Q: The target is RNA 2',3'-cyclic phosphodiesterase from an unclassified Marinobacter: MRLFIGLALPAEIKQQVLATQHRCSGARWQNANQLHLTLNFIGQVAEDQAPALCNLVSDFSFTPFSLQLAGAGRFGSHALWLGVVPEEPVIQLYLALRHRLEAQGWPTERRRFRPHITVARLGRDSDCSHYLEVQREFRSVLFGVHQVALFASTQGPQGSQYEVIARSEEPMPPF

The starting binder is a nanobody, numbered sequentially along its chain: QVQLVESGGGLVQPGRSLRLSCAASGYTISGYLIAWYRQAPGKQRELVASILNPGNIAYADSVKGRFTISRDNGKNTVYLQMNSLKPEDTAVYYCNVAVYDYWGQGTQVTVSS

Predicted structure:
Amino acid sequence: MRLFIGLALPAEIKQQVLATQHRCSGARWQNANQLHLTLNFIGQVAEDQAPALCNLVSDFSFTPFSLQLAGAGRFGSHALWLGVVPEEPVIQLYLALRHRLEAQGWPTERRRFRPHITVARLGRDSDCSHYLEVQREFRSVLFGVHQVALFASTQGPQGSQYEVIARSEEPMPPF
Amino acid sequence: QVQLVESGGGLVQPGRSLRLSCAASGYTISGYLIAWYRQAPGKQRELVASILNPGNIAYADSVKGRFTISRDNGKNTVYLQMNSLKPEDTAVYYCNVAVYDYWGQGTQVTVSS
Repeated sequence: MRLFIGLALPAEIKQQVLATQHRCSGARWQNANQLHLTLNFIGQVAEDQAPALCNLVSDFSFTPFSLQLAGAGRFGSHALWLGVVPEEPVIQLYLALRHRLEAQGWPTERRRFRPHITVARLGRDSDCSHYLEVQREFRSVLFGVHQVALFASTQGPQGSQYEVIARSEEPMPPF
Repeated sequence: QVQLVESGGGLVQPGRSLRLSCAASGYTISGYLIAWYRQAPGKQRELVASILNPGNIAYADSVKGRFTISRDNGKNTVYLQMNSLKPEDTAVYYCNVAVYDYWGQGTQVTVSS
């Protein structure tokens, strides 16, 4: 199983992201089910090891915070993305999860973490300069971050497909 | 200018306790993920414990149940209570502010008879 930890986005936020889509030659736009924020990439995991990661994610808790999608960028010839503000709470969430992964002996990514929402996959000849210019000022409405999720990634006819296989626990009402 | 100063290390016998402190100056650490790492001679630095808030604490398996991380935001300080110390706990212990990768100079802990 290919696994990662991330944030699911509210439906309203996904609709605002989809509304930014406009002409960008060579781009393959993500659909609503593909939109997410990746925190910790884990990679290929044997099915008998997946329950340990499900438990790690299910037992994780954190103080909820507000987030806003903000601005656009690209990673070379691979991905077009929207950013987030504030980045600090997201980075701290990533690092706290990385510490739990390391403490249990899971391999962890050593690259610099850059919080983002991938909105399109790019080819070598993609031209997204107009998108980047127009969406430099993009801002979503504020939304709450209350849960992290463990996602399983598979390849389908329209690119990667994601399934949530575990979620962090939300506080229950007193009764 | 940010400084992290570890203290409370020393030489102790197996089975004893020590309390390490990490005092921050020039920066308020309230709300930030703080970690303790340790490095034994000839070994790589390893995570010991970290704290973001009381509901978000991580411990290495080797110290779980023996060590307790806590914070006092009023004193801008993070603590590592180390109980039932073993010779394998011998290392230099470092404090780290994770998001900014700030490190202290370290404090030596030696567990020996």

A: All structures and changes in binding here are computed, not measured.

Q: Suppose the first trial introduces Ala98Pro into the binder's CDR3. What happens to binding?

A: The prediction is little change. Alanine only grazes target Leu95 and His99, while proline rests against Leu95, to no clear benefit. The starting design remains the baseline, the best so far.

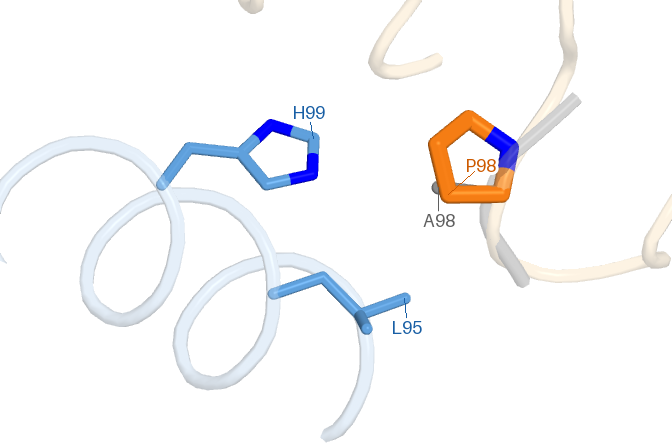
Ala98Pro beside target Leu95 and His99, with the old side chain gray, the new one orange and target residues blue. In every panel, a dashed line is a polar contact in that particular model; the text counts only contacts that most of the models share.

Q: Is weaker binding predicted with Leu33Ser and Ala35Glu in CDR1?

A: Yes, far weaker binding is predicted. Leu33 lies against target Leu95, Ala96 and His99, and Ala35 brushes His99. The variant docks differently, with Ser33 against target Phe41 and Glu109, and Glu35 forming a salt bridge with target Arg2. Either polar replacement could be disrupting the original site.

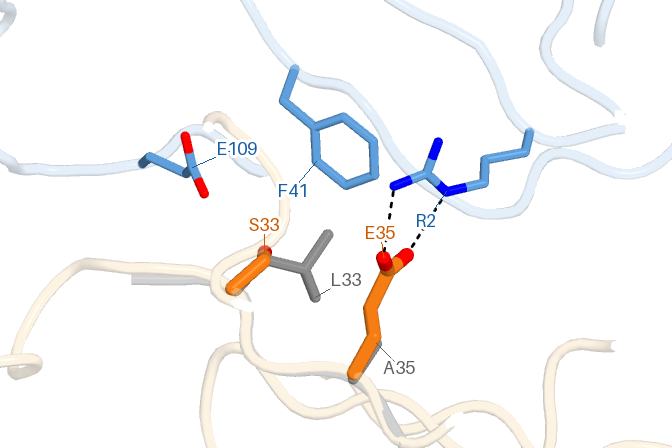
Leu33Ser and Ala35Glu with target Arg2, Phe41 and Glu109, the old binder laid onto the new pose.

Q: What does Ala35Leu alone do to the complex?

A: It is predicted to weaken it greatly. No reliable binding arrangement emerges, so the new contacts are unknown. Alanine's spot near target His99 may lack room for leucine.

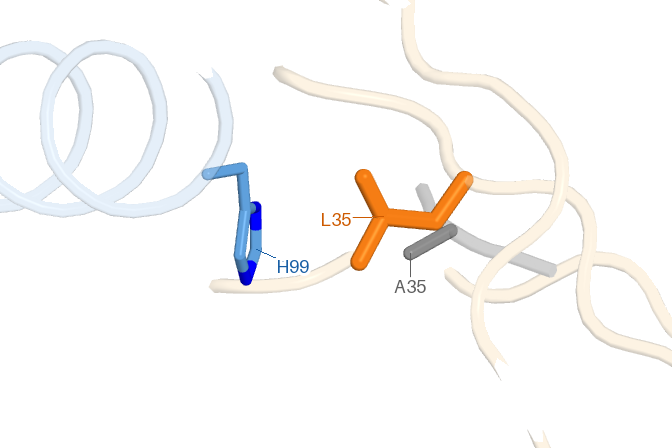
Ala35Leu near target His99.

Q: What would you expect from Gly31Asn in CDR1?

A: Roughly unchanged binding is expected. Both residues hydrogen-bond to target Gln92 through their backbone, which needs no particular side chain. Gly31 stays.

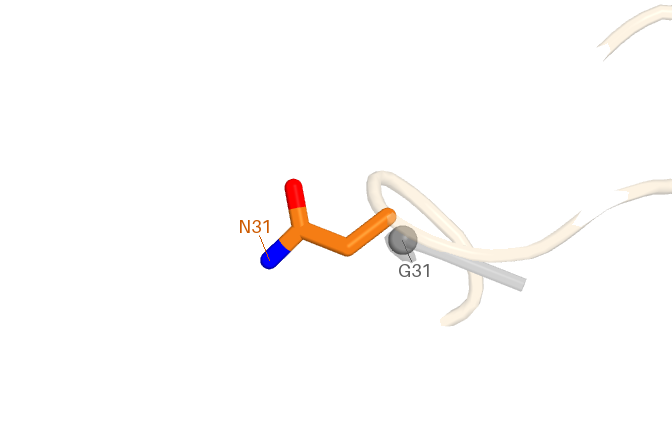
Gly31Asn, with no target residue close enough to draw.

Q: Suppose Gly55Arg and Ala58Val are present in CDR2. Is this a poorer binder?

A: No, it is predicted to be a better one. Position 55 trades a backbone hydrogen bond to target Ser61 for a salt bridge with target Glu169. Val58 meets target His99 and Arg100 as alanine does, but offers more nonpolar surface. Either edit could be responsible, and both enter the baseline.

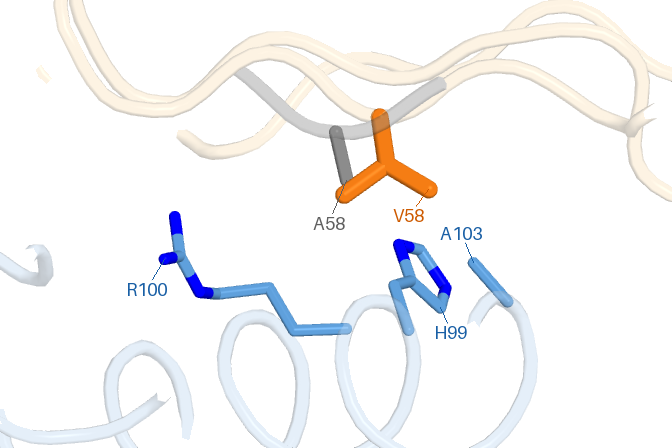
Ala58Val beside target His99, Arg100 and Ala103.

Q: Is Arg55Lys then worth adopting?

A: Not especially; computed binding barely changes. Lysine keeps the salt bridge with target Glu169, suggesting that either long, positive side chain serves. Arg55 stays.

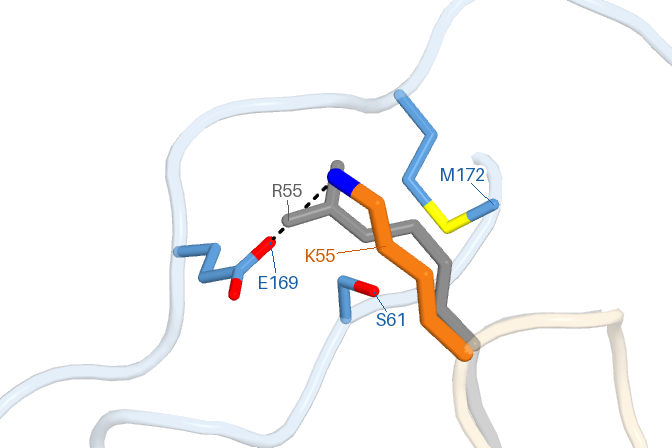
Arg55Lys with target Ser61, Glu169 and Met172.

Q: Suppose Gly31Tyr comes with Tyr100Glu in CDR3. What happens?

A: Binding is predicted to weaken. Tyr31 preserves the backbone bond to target Gln92. Tyr100, however, lies against target Glu88 and hydrogen-bonds to it, whereas Glu100 puts one negative charge near another. Repulsion is a plausible cause, though the edits are not separated.

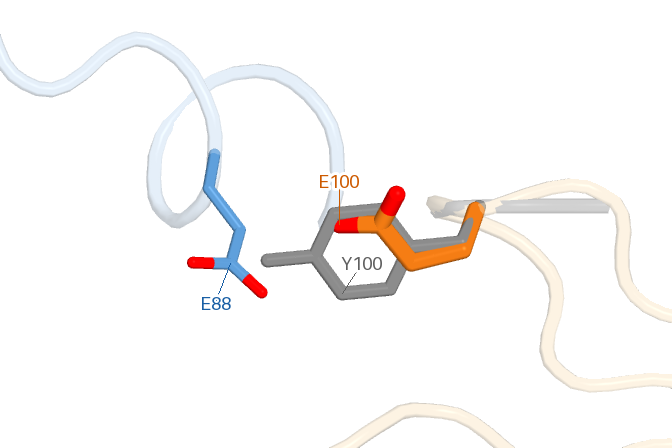
Tyr100Glu beside target Glu88.

Q: Is the variant with Leu33Val and Tyr100Ala expected to bind less well than the baseline?

A: Yes, much less well in the prediction. The shorter Val33 retains target Leu95 and Ala96 but misses His99, and Ala100 gives up target Glu88 without finding a stable partner. Binder Gly31 and Val99 also lose target Gln92. A new hydrogen bond from binder Tyr37 to target Glu102 apparently cannot compensate.

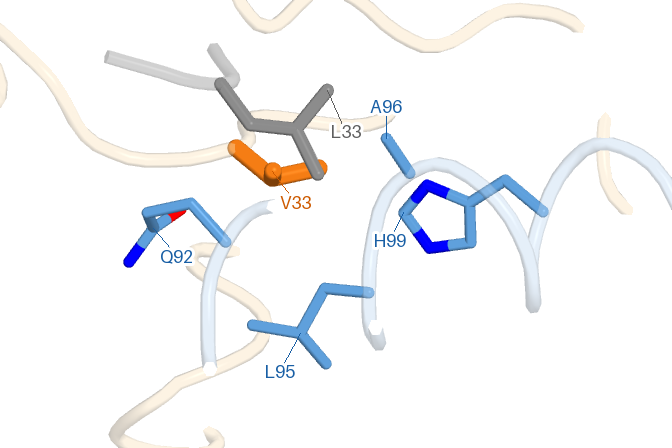
Leu33Val with target Gln92, Leu95, Ala96 and His99.

Q: What do Val58Pro and Tyr100Trp do to the strength of the complex?

A: They are predicted to weaken it. Pro58 still sits against target His99 and Arg100, but Trp100 only skims target Glu88. Losing tyrosine's hydroxyl may be the cost, although proline could also strain the backbone.

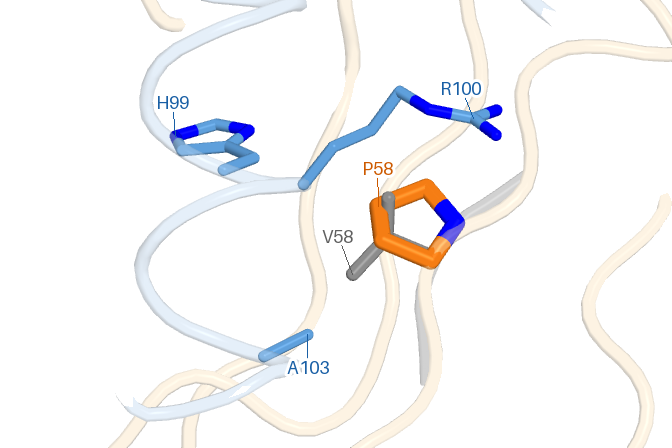
Val58Pro beside target His99, Arg100 and Ala103.

Q: What would you expect from Ser50Asn in CDR2 with Val99Glu in CDR3?

A: Far weaker binding is predicted. In the baseline, Ser50 hydrogen-bonds to target His99, and Val99 nestles against target Glu88, Ile91 and Gln92. The variant has no dependable placement on the target. Asparagine might crowd the histidine, and glutamate seems ill suited to a partly nonpolar patch beside another acid.

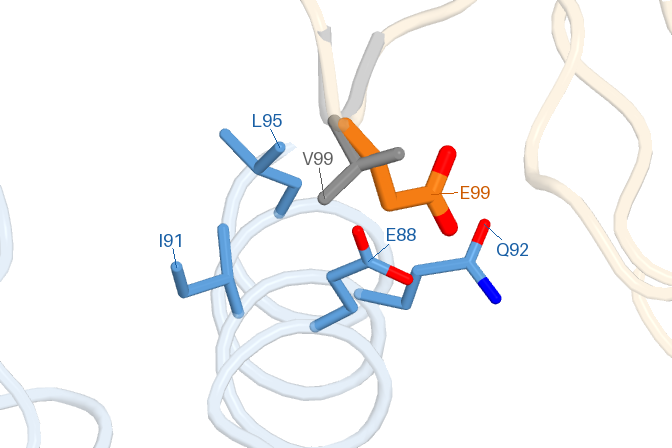
Val99Glu with target Glu88, Ile91, Gln92 and Leu95, the variant laid onto the earlier design's pose.

Q: Suppose Tyr32Asn in CDR1 and Arg55Gly are present. Does the binder become poorer?

A: Yes, poorer by prediction. Asn32 scarcely reaches target Gln92, which the tyrosine leans on. Gly55 forfeits the salt bridge with target Glu169 and merely brushes target Arg100, while binder Val99 loses target Ile91. Both edits thin the interface, so neither can be singled out.

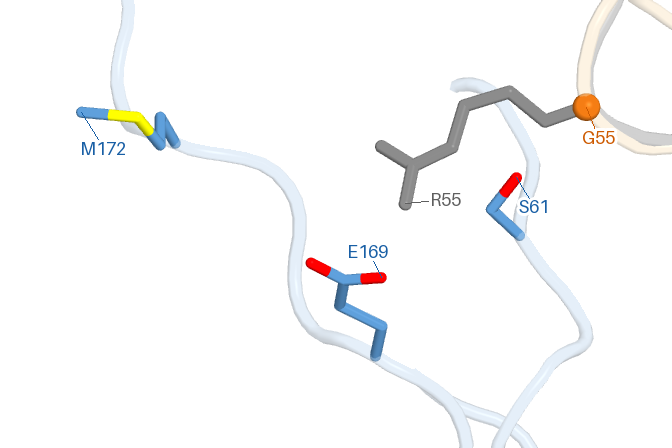
Arg55Gly with target Ser61, Glu169 and Met172.

Q: Is Leu33Thr by itself worth keeping?

A: No, predicted binding declines sharply. Threonine hydrogen-bonds to target Gln92 but loses leucine's contact with target Leu95, Ala96 and His99. This single edit suggests that a short polar side chain cannot replace nonpolar packing against that helix.

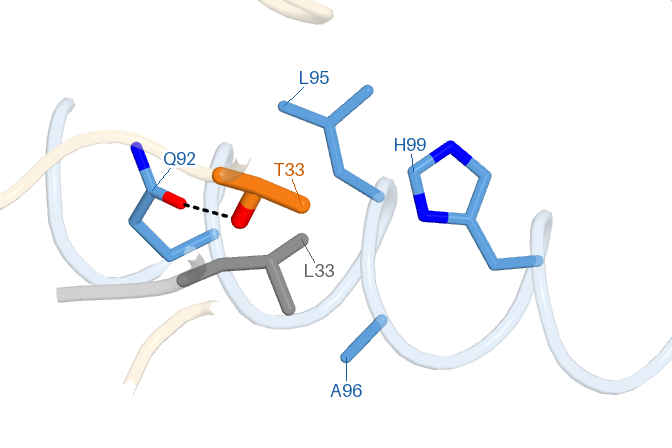
Leu33Thr with target Gln92, Leu95, Ala96 and His99.

Q: Suppose Asn56Leu is introduced into CDR2. What happens to binding?

A: It is predicted to weaken. Asparagine rests on target Phe60 and hydrogen-bonds to target Arg100 and the backbone of target Ser61. Leucine keeps only the Phe60 contact, probably because its side chain cannot form hydrogen bonds.

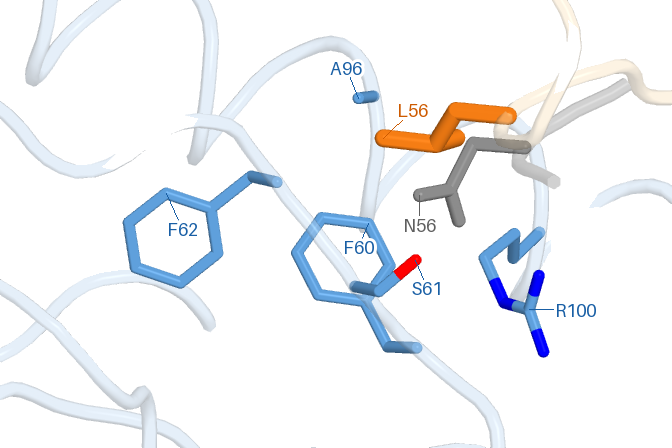
Asn56Leu with target Phe60, Ser61, Phe62, Ala96 and Arg100.

Q: Is weaker binding predicted with Asn53Thr and Asn56Tyr, both in CDR2?

A: Yes, a large loss is predicted. Both asparagines hydrogen-bond to the backbone of target Ser61, and with both replaced the binder finds no convincing position. Disturbing those bonds or adding a bulky ring could explain it.

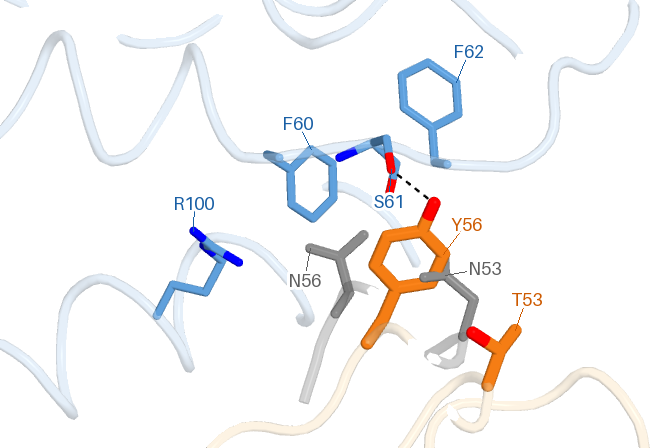
Asn56Tyr and Asn53Thr with target Phe60, Ser61, Phe62 and Arg100.

Q: What does Asn56Thr do to the complex?

A: It is predicted to strengthen it, and Thr56 joins the baseline. Threonine keeps the contact with target Phe60 and the bond to target Ser61's backbone. The bond to target Arg100 disappears, as does binder Tyr32's packing on target Gln92, so the contacts do not explain the gain. Perhaps a compact side chain with both a methyl and a hydroxyl fits this loop better.

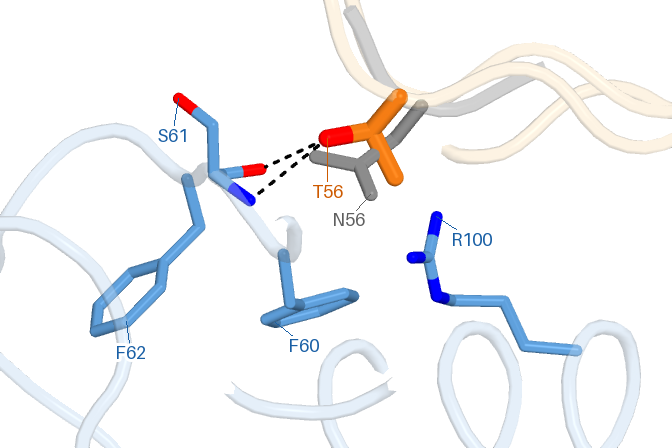
Asn56Thr with target Phe60, Ser61, Phe62 and Arg100.

Q: What would you expect from Leu33Ile?

A: The prediction is weaker binding. Isoleucine retains target Gln92, Leu95 and Ala96 but loses His99. Binder Tyr37 switches its hydrogen bond from target His99 to Glu102, while binder Asn53 and Thr56 lose target Ser61 and Phe60, respectively. As the two side chains are isomers, leucine's shape seems to matter as well as its nonpolar character.

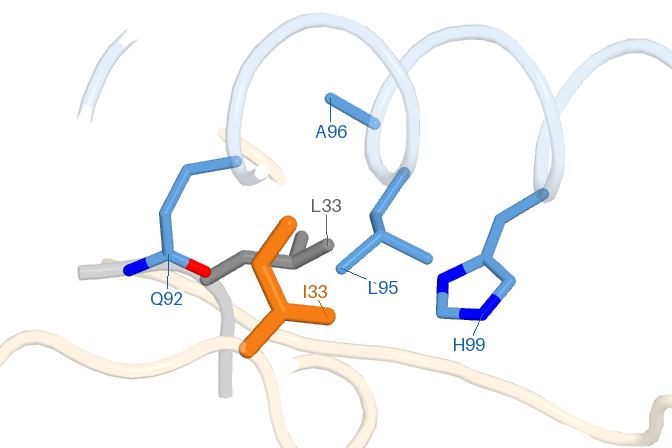
Leu33Ile with target Gln92, Leu95, Ala96 and His99.

Q: Suppose Tyr32His and Thr56Tyr are present. Is the binder poorer?

A: Yes, predicted to be far poorer. His32 keeps tyrosine's hydrogen bond to target Glu88 but not its packing. Tyr56 touches target Phe60, Ala96 and Arg100, and bonds to the backbone of Ala96 instead of Ser61. Binder Arg55 gains target Met172, but binder Asn53 loses target Ser61 and binder Val58 loses target His99. The large ring may displace CDR2, though His32 could share the blame.

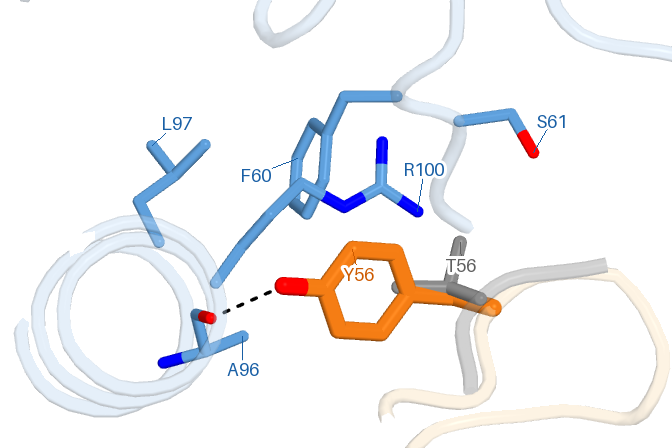
Thr56Tyr with target Phe60, Ser61, Ala96, Leu97 and Arg100.

Q: Which design is best overall?

A: The one carrying Gly55Arg, Asn56Thr and Ala58Val. It is predicted to bind far better than the start, with a confidently modelled interface: QVQLVESGGGLVQPGRSLRLSCAASGYTISGYLIAWYRQAPGKQRELVASILNPRTIVYADSVKGRFTISRDNGKNTVYLQMNSLKPEDTAVYYCNVAVYDYWGQGTQVTVSS

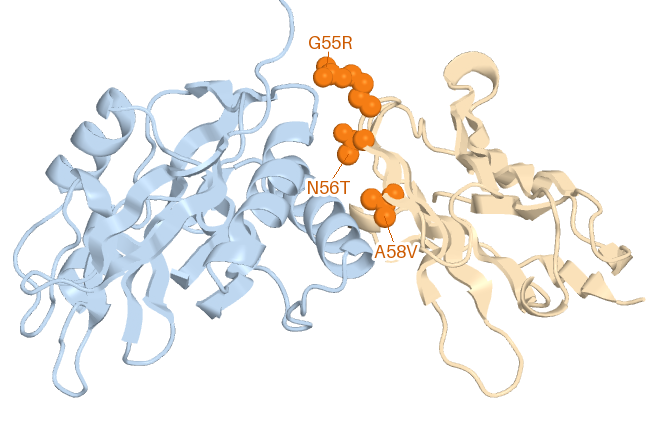
The whole final complex, with the target pale blue, the binder pale orange and side chains that differ from the start as orange spheres.

Q: What does this target want from a binder?

A: The predictions favor close coverage of the target helix running from Glu88 to Arg100. Binder position 33 is central and prefers leucine, as every replacement tried loses target His99 and fares worse. Binder Tyr37, Leu47, Ser50 and Val58 also surround that histidine, and nearby position 35 does better with alanine than leucine. Toward the helix's other end, the predictions favor binder Tyr32 and Tyr100 hydrogen-bonding to target Glu88, with nonpolar Val99 against target Ile91.

In the binder's CDR2, they favor Asn53 and a compact, polar Thr56 bonding to target Ser61's backbone, plus arginine or lysine at 55 facing target Glu169. Binder position 31 tolerates asparagine, and 98 tolerates proline. The changes to avoid are shorter or differently branched side chains at 33, bulk at 35, leucine or tyrosine at 56 and, on the evidence of paired edits only, negative charge near target Glu88.